The target is a group 1 truncated hemoglobin from Marinicauda.

Target sequence: MTTIYDRYGGFAKLRKVISDFYERVLDDQRLSPFFEHIEMARLIDHQTKFIASITGGPASFTNSQLQRAHARLGITSGDFRAVVQLLEETFEDHGFESADIAQVMREVRQREGYIVSADVKSDA

Starting nanobody, numbered sequentially along the chain: QVQLVESGGGLVQPGGSLRLSCAASGFTSSIIIMAWFRQAPGKEREGVSWLNTGNGYTTYVDSVKDRFTISRHNANNTVYLQMNMLKPEDTAIYYCAAYVRTPSGGLEIVARYWGQGTQVTVSS

Modelled complex:
Amino acid sequence: MTTIYDRYGGFAKLRKVISDFYERVLDDQRLSPFFEHIEMARLIDHQTKFIASITGGPASFTNSQLQRAHARLGITSGDFRAVVQLLEETFEDHGFESADIAQVMREVRQREGYIVSADVKSDA
Amino acid sequence: QVQLVESGGGLVQPGGSLRLSCAASGFTSSIIIMAWFRQAPGKEREGVSWLNTGNGYTTYVDSVKDRFTISRHNANNTVYLQMNMLKPEDTAIYYCAAYVRTPSGGLEIVARYWGQGTQVTVSS
Repeated sequence: MTTIYDRYGGFAKLRKVISDFYERVLDDQRLSPFFEHIEMARLIDHQTKFIASITGGPASFTNSQLQRAHARLGITSGDFRAVVQLLEETFEDHGFESADIAQVMREVRQREGYIVSADVKSDA
Repeated sequence: QVQLVESGGGLVQPGGSLRLSCAASGFTSSIIIMAWFRQAPGKEREGVSWLNTGNGYTTYVDSVKDRFTISRHNANNTVYLQMNMLKPEDTAIYYCAAYVRTPSGGLEIVARYWGQGTQVTVSS
């Protein structure tokens, strides 16, 4: 029991967390427009693999893959912070210990630059 | 290619009204949501109002509810924001946004396109 992934029940547990996270996202006024008419089961599986990769699971994602997936979506820093808050709250509600949550959220926050594409500052 | 053009911004006294317009052109995929955002100096860009182009439903953030009305012209992709009872706190660059379903990596996802913005200044 060396990784967060293994300690909390592997892919099946993370998928429950991510599914619940997306239920919250669909109720969020800022974020839900990004998911209008989207196939949620496939998205949940895809995002569970990302979380598995940063929690020590068998999946891997590169930062280039993350950036290519998000490059033209028009996501702002405000959107990202809303995502981070909901995800953190969801982990808490699923019984993850605070130190483990902090580690996961640190990994997610470190990747903000590959996800956010629309908060380009005014041209100098 | 794709273009969102805002207009109707300007200087107005507190309690006054403005009507913003956003004309969308060059979109080859269906726009599923049209929205208005705003960004005040030193603040993050925040959502204001959303209009679902399929069912006509509208939503608003609490701070503008009952003062702002989002609407669209039935025959085209032009959206309006009627802003009444304007307050100094409404001073911001107002951005039009269009949410478009688009393919990415074998999935259907939603991308958000931004206009260039129009300045609204509410000053006594």

All structures and outcomes here are computed predictions, and none has been confirmed by experiment.

## Design 1: position 112

With the starting nanobody as the reference, what does glycine in place of Arg112 in CDR3 do?

Result: It is predicted to be very harmful. Arg112 rests against target Phe34, hydrogen-bonds to the backbone of Leu73 and Gly74, and forms a salt bridge with Asp79. With glycine, no reliable complex emerges, probably because the side chain is gone and the loop loosens.

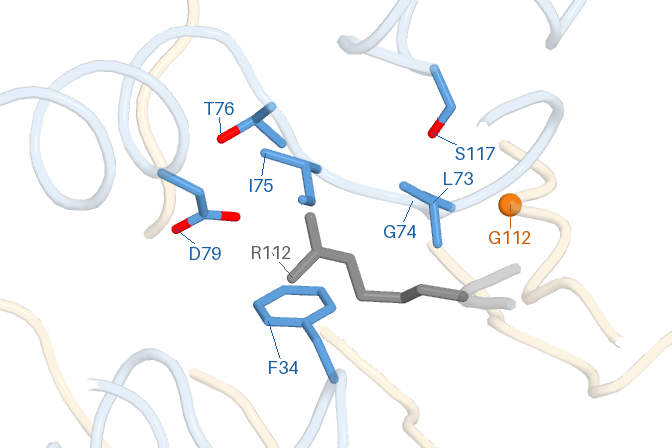
Glycine (orange) in place of Arg112 (gray), with target residues including Phe34, Leu73, Gly74 and Asp79 in blue. Each close-up shows one of several predicted models, with close polar atoms joined by dashes; the description keeps to bonds found in a majority of the models.

## Design 2: positions 59, 99 and 101

What about serine in place of Thr59 in CDR2, with arginine in place of Tyr99 and lysine in place of Arg101 in CDR3?

Result: Together they are predicted to diminish binding sharply, leaving the nanobody's placement uncertain. Thr59 and Arg101 only graze the target, whereas Tyr99 lies against its Pro33 and Phe34. Losing that ring is a plausible cause, though it is not tested alone.

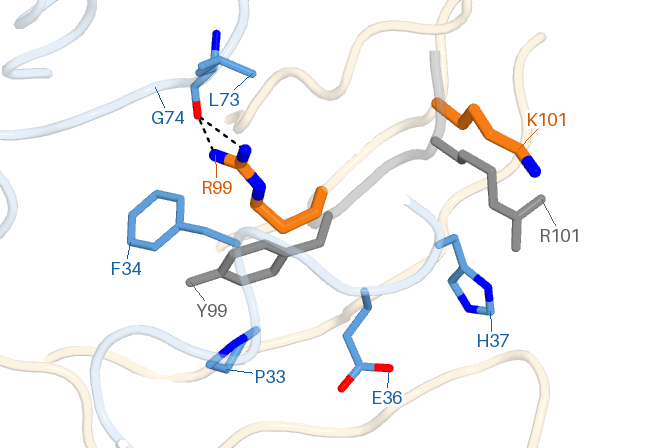
Arginine in place of Tyr99 and lysine in place of Arg101, near target Pro33, Phe34 and His37.

## Design 3: position 110

How does tryptophan in place of Val110 in CDR3 fare?

Result: This mutation is predicted to be very harmful. The compact valine nestles against target Phe34 and Ile38. The variant has no convincing docking arrangement, suggesting that tryptophan is too bulky here.

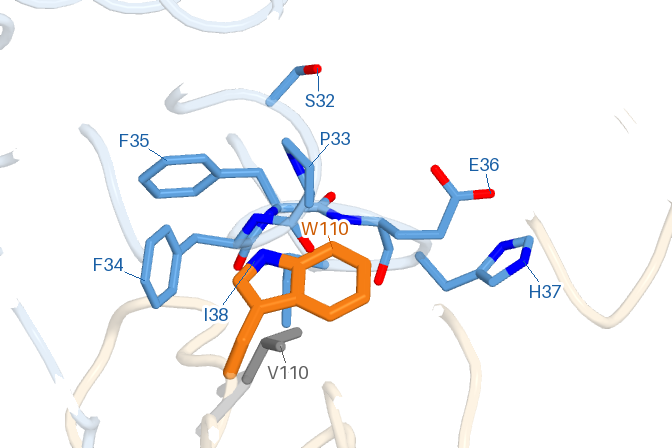
Tryptophan in place of Val110, overlaid on the reference complex near target Phe34 and Ile38.

## Design 4: positions 32, 33 and 52

What follows from leucine in place of Ile32 and valine in place of Ile33 in CDR1, plus tyrosine in place of Asn52 in CDR2?

Result: The combination is predicted to boost binding and becomes the reference. Leu32 still meets target Glu36, while Val33 keeps target Pro33 but loses Glu36. Where Asn52 hydrogen-bonds to target Glu36, tyrosine lies against it and bonds to target Ser32. Elsewhere, binder Thr59 gains a hydrogen bond to target Gln29, and binder Trp114 loses its packing against target Thr76. Tyrosine's reach may help, but no mutation can be credited individually.

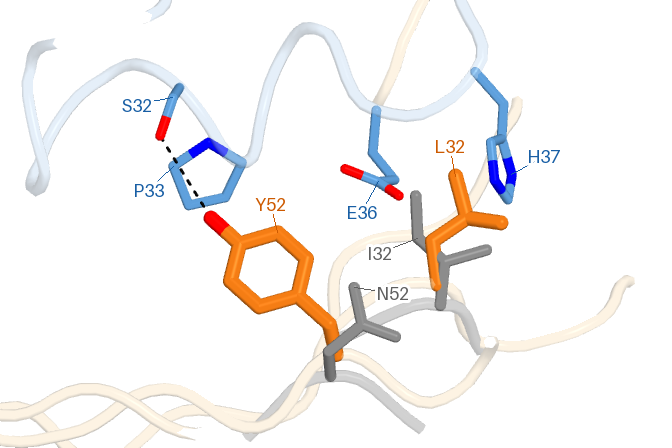
Tyrosine in place of Asn52 and leucine in place of Ile32, beside target Ser32, Pro33 and Glu36.

## Design 5: positions 33, 52 and 110

What happens with isoleucine in place of Val33, lysine in place of Tyr52 and tryptophan in place of Val110, one in each CDR?

Result: They are predicted to diminish binding greatly, and no dependable complex is found. The replaced residues meet target Ser32, Pro33, Phe34, Glu36 and Ile38. Given design 3, crowding by tryptophan could be explanation enough.

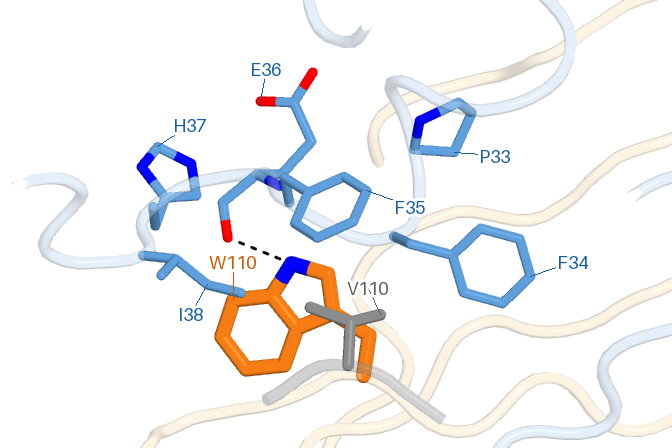
Tryptophan in place of Val110, with target Pro33, Phe34 and Ile38.

## Design 6: positions 52, 107 and 109

What about asparagine in place of Tyr52 in CDR2, with arginine in place of Leu107 and valine in place of Ile109 in CDR3?

Result: This set is predicted to be very harmful. The nanobody shifts: position 52 loses target Ser32 and Glu36, position 107 loses target Arg42 and His46, and binder Trp114 leaves target Val120. Val109 still reaches target Leu73. Repulsion between the new arginine and target Arg42 may contribute.

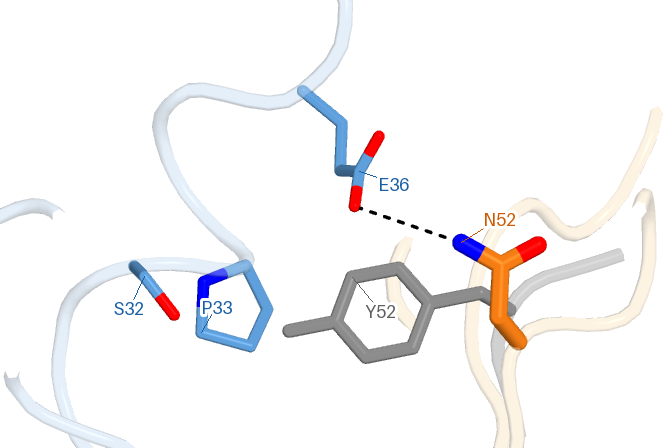
Asparagine in place of Tyr52, with target Ser32, Pro33 and Glu36.

## Design 7: positions 99, 104 and 108

How does CDR3 respond to methionine in place of Tyr99, leucine in place of Ser104 and tryptophan in place of Glu108?

Result: These mutations are predicted to diminish binding severely, with no trustworthy placement. The ring against target Pro33 and Phe34 disappears, and two polar residues that skim target Arg68, Ala69 and Ile38 become larger and hydrophobic. Any of these changes could be responsible.

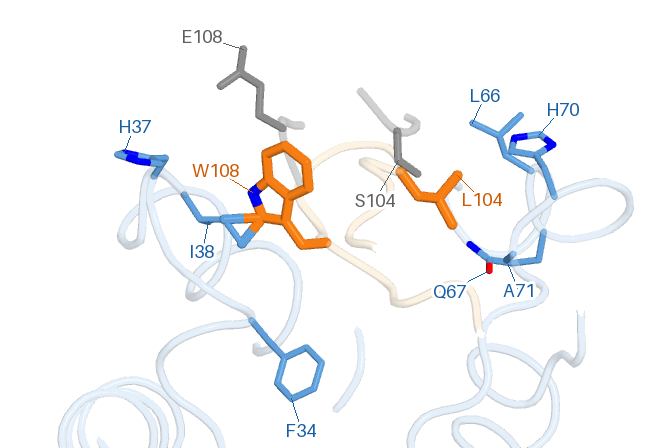
Leucine in place of Ser104 and tryptophan in place of Glu108, with target Phe34, Ile38 and His70.

## Design 8: positions 32, 101 and 109

What comes of serine in place of Leu32 in CDR1, with tyrosine in place of Arg101 and glutamine in place of Ile109 in CDR3?

Result: The trio is predicted to be very harmful. In the reference, Leu32 meets target Glu36, Arg101 hydrogen-bonds to the backbone of target His37, and Ile109 touches target Leu73. The variant's contacts are uncertain, but it may lose both hydrophobic packing and that bond.

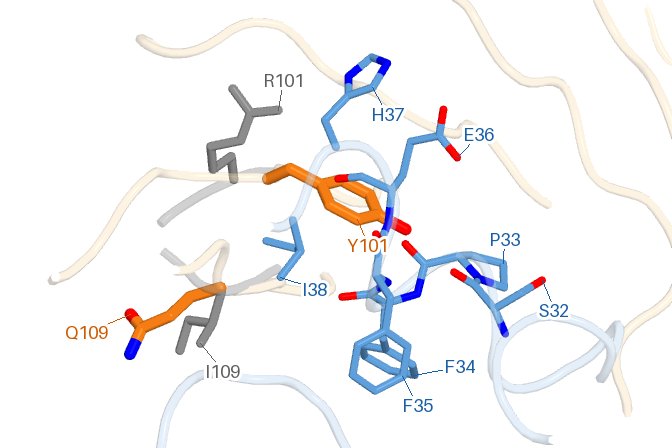
Tyrosine in place of Arg101 and glutamine in place of Ile109, overlaid on the reference complex near target Glu36, His37 and Ile38.

## Design 9: positions 101, 111 and 112

What if CDR3 carries histidine in place of Arg101, aspartate in place of Ala111 and leucine in place of Arg112?

Result: This is predicted to diminish binding greatly, and no credible complex appears. Leucine cannot keep the salt bridge to target Asp79, aspartate puts charge where alanine meets target Leu73, and histidine may fall short of target His37. Their separate effects are unknown.

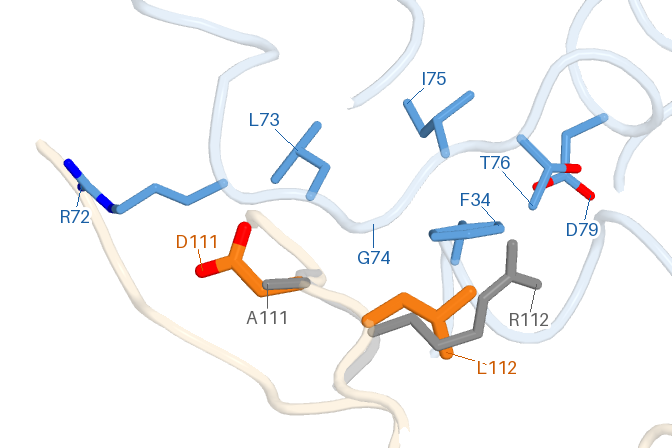
Leucine in place of Arg112 and aspartate in place of Ala111, overlaid on the reference complex near target Leu73 and Asp79.

## Design 10: positions 52, 104 and 107

How about histidine in place of Tyr52 in CDR2, with valine in place of Ser104 and tyrosine in place of Leu107 in CDR3?

Result: The combination is predicted to be very harmful. As the nanobody moves, position 52 trades target Ser32 and Glu36 for Arg30 and Phe34, and position 107 trades target Arg42 and His46 for Arg72. Val104 has no consistent partner, and binder Thr59 and Ala111 lose their holds on target Gln29 and Leu73. The new contacts apparently fail to compensate.

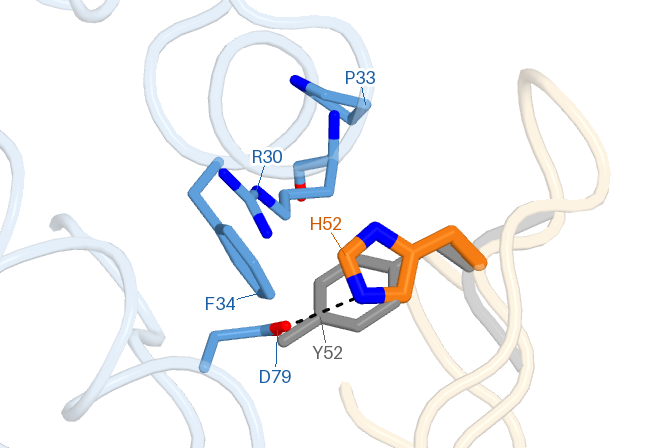
Histidine in place of Tyr52, with the reference nanobody overlaid on the new complex near target Arg30 and Phe34.

## Design 11: position 59

What does glutamine in place of Thr59 in CDR2 do?

Result: It is predicted to be harmful. The hydrogen bond to target Gln29 gives way to a glancing contact, perhaps because glutamine is too long. Binder Tyr52 also loses its bond to target Ser32, and binder Arg45 takes over from Trp114 against target Val120.

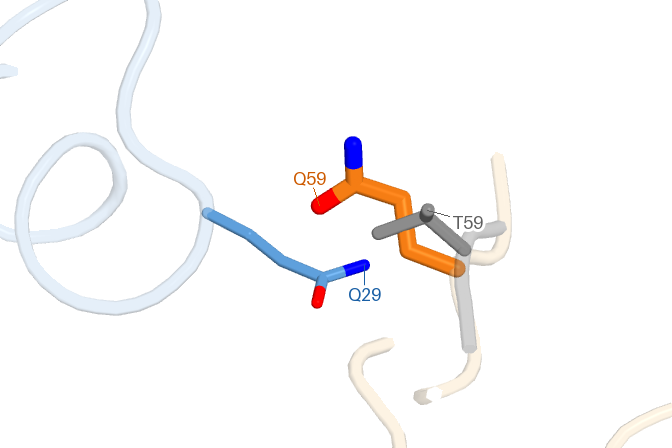
Glutamine in place of Thr59, beside target Gln29.

## Design 12: position 109

How does methionine in place of Ile109 in CDR3 fare?

Result: It is predicted to be helpful, and this design becomes the reference. Both side chains lie against target Leu73, so the contacts do not explain the gain. Flexible, unbranched methionine may simply fit more comfortably.

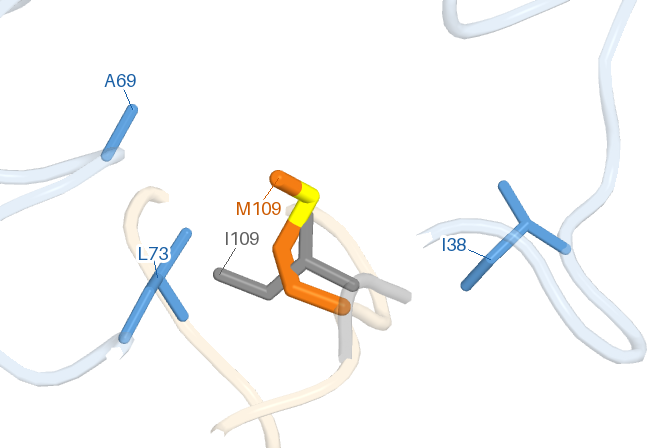
Methionine in place of Ile109, with target Ile38, Ala69 and Leu73.

## Design 13: positions 99, 107 and 111

What if CDR3 has leucine in place of Tyr99, isoleucine in place of Leu107 and asparagine in place of Ala111?

Result: These mutations are predicted to diminish binding sharply, leaving the docking unresolved. The original residues cover target Pro33 and Phe34, Arg42 and His46, and Leu73, respectively. Altering all three patches may disrupt the loop's fit.

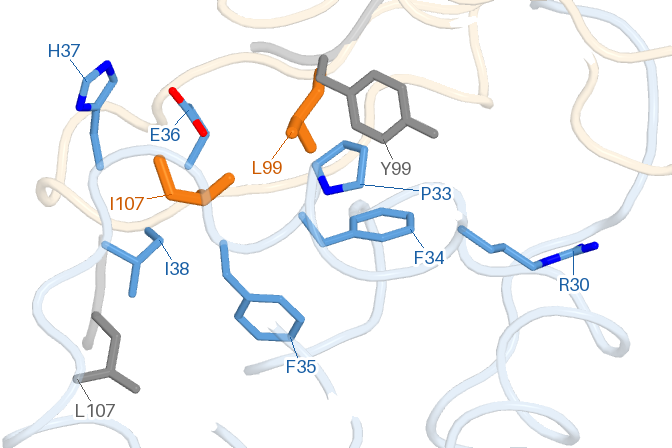
Isoleucine in place of Leu107 and leucine in place of Tyr99, overlaid on the reference complex near target Pro33, Phe34 and Ile38.

## Design 14: position 108

What follows from isoleucine in place of Glu108 in CDR3?

Result: It is predicted to be very harmful, with no reliable complex. Glu108 only brushes target Ile38, so direct contacts do not account for this. It may instead support the loop's shape.

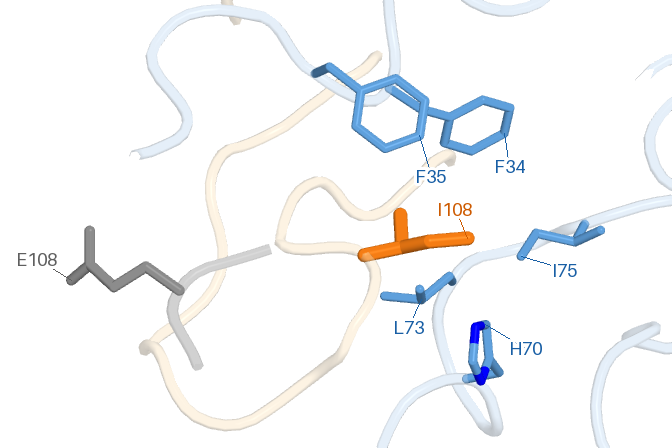
Isoleucine in place of Glu108, overlaid on the reference complex near target Phe34, His70 and Leu73.

## Design 15: positions 52, 101 and 107

What about arginine in place of Tyr52 in CDR2, with glutamine in place of Arg101 and phenylalanine in place of Leu107 in CDR3?

Result: The set is predicted to diminish binding. Arg52 and Phe107 keep the existing partners, adding a salt bridge to target Glu36 and packing against target Leu43, respectively. However, Gln101 scarcely reaches target His37, and binder Thr59 loses its bond to target Gln29. These losses may outweigh the gains.

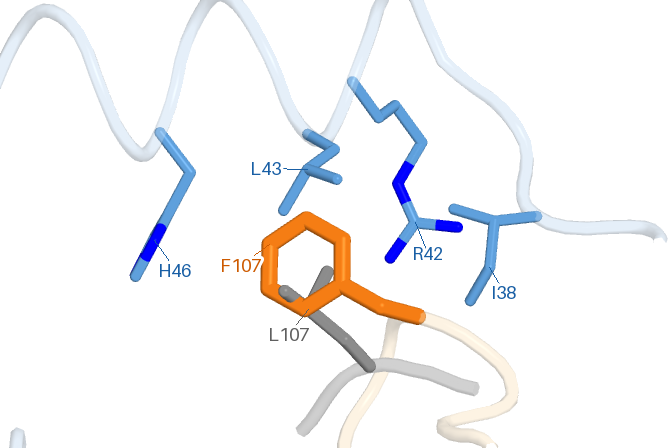
Phenylalanine in place of Leu107, with target Arg42, Leu43 and His46.

## What the predictions favor

The best overall is design 12, carrying Leu32, Val33, Tyr52 and Met109. Together these mutations are predicted to boost binding greatly over the start, with moderate confidence in the modelled interface.

Final sequence: QVQLVESGGGLVQPGGSLRLSCAASGFTSSILVMAWFRQAPGKEREGVSWLYTGNGYTTYVDSVKDRFTISRHNANNTVYLQMNMLKPEDTAIYYCAAYVRTPSGGLEMVARYWGQGTQVTVSS

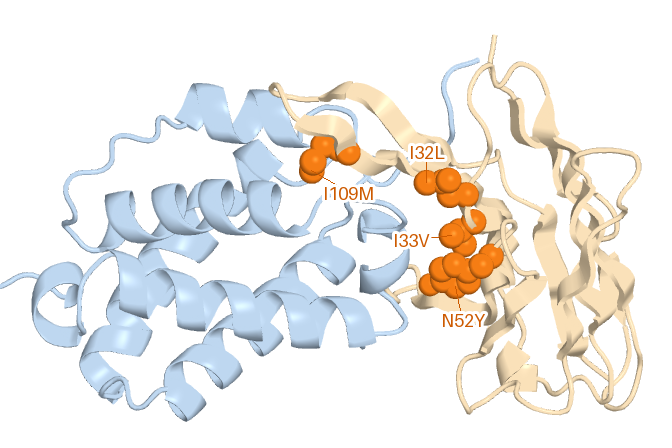
The final complex, with the target pale blue, the nanobody pale orange and its mutated side chains as orange spheres.

The predictions favor a CDR3 that fits closely against the target's hydrophobic residues: aromatic Tyr99 on target Pro33 and Phe34, compact Val110 on target Phe34 and Ile38, and flexible Met109 with small Ala111 on target Leu73. Around these, Arg112 pairs with target Asp79, Leu107 lies along target Arg42 and His46, and Tyr52, Thr59 and Arg101 hydrogen-bond to target Ser32, Gln29 and His37, respectively.

Single mutations argue against stripping away binder Arg112, putting a bulky ring at 110, lengthening Thr59 to glutamine or swapping Glu108 for hydrophobic isoleucine. Apart from methionine at 109, the other preferences rest on combined mutations and are less certain. Extra contacts are not favored when they come at the cost of the existing hydrogen bonds.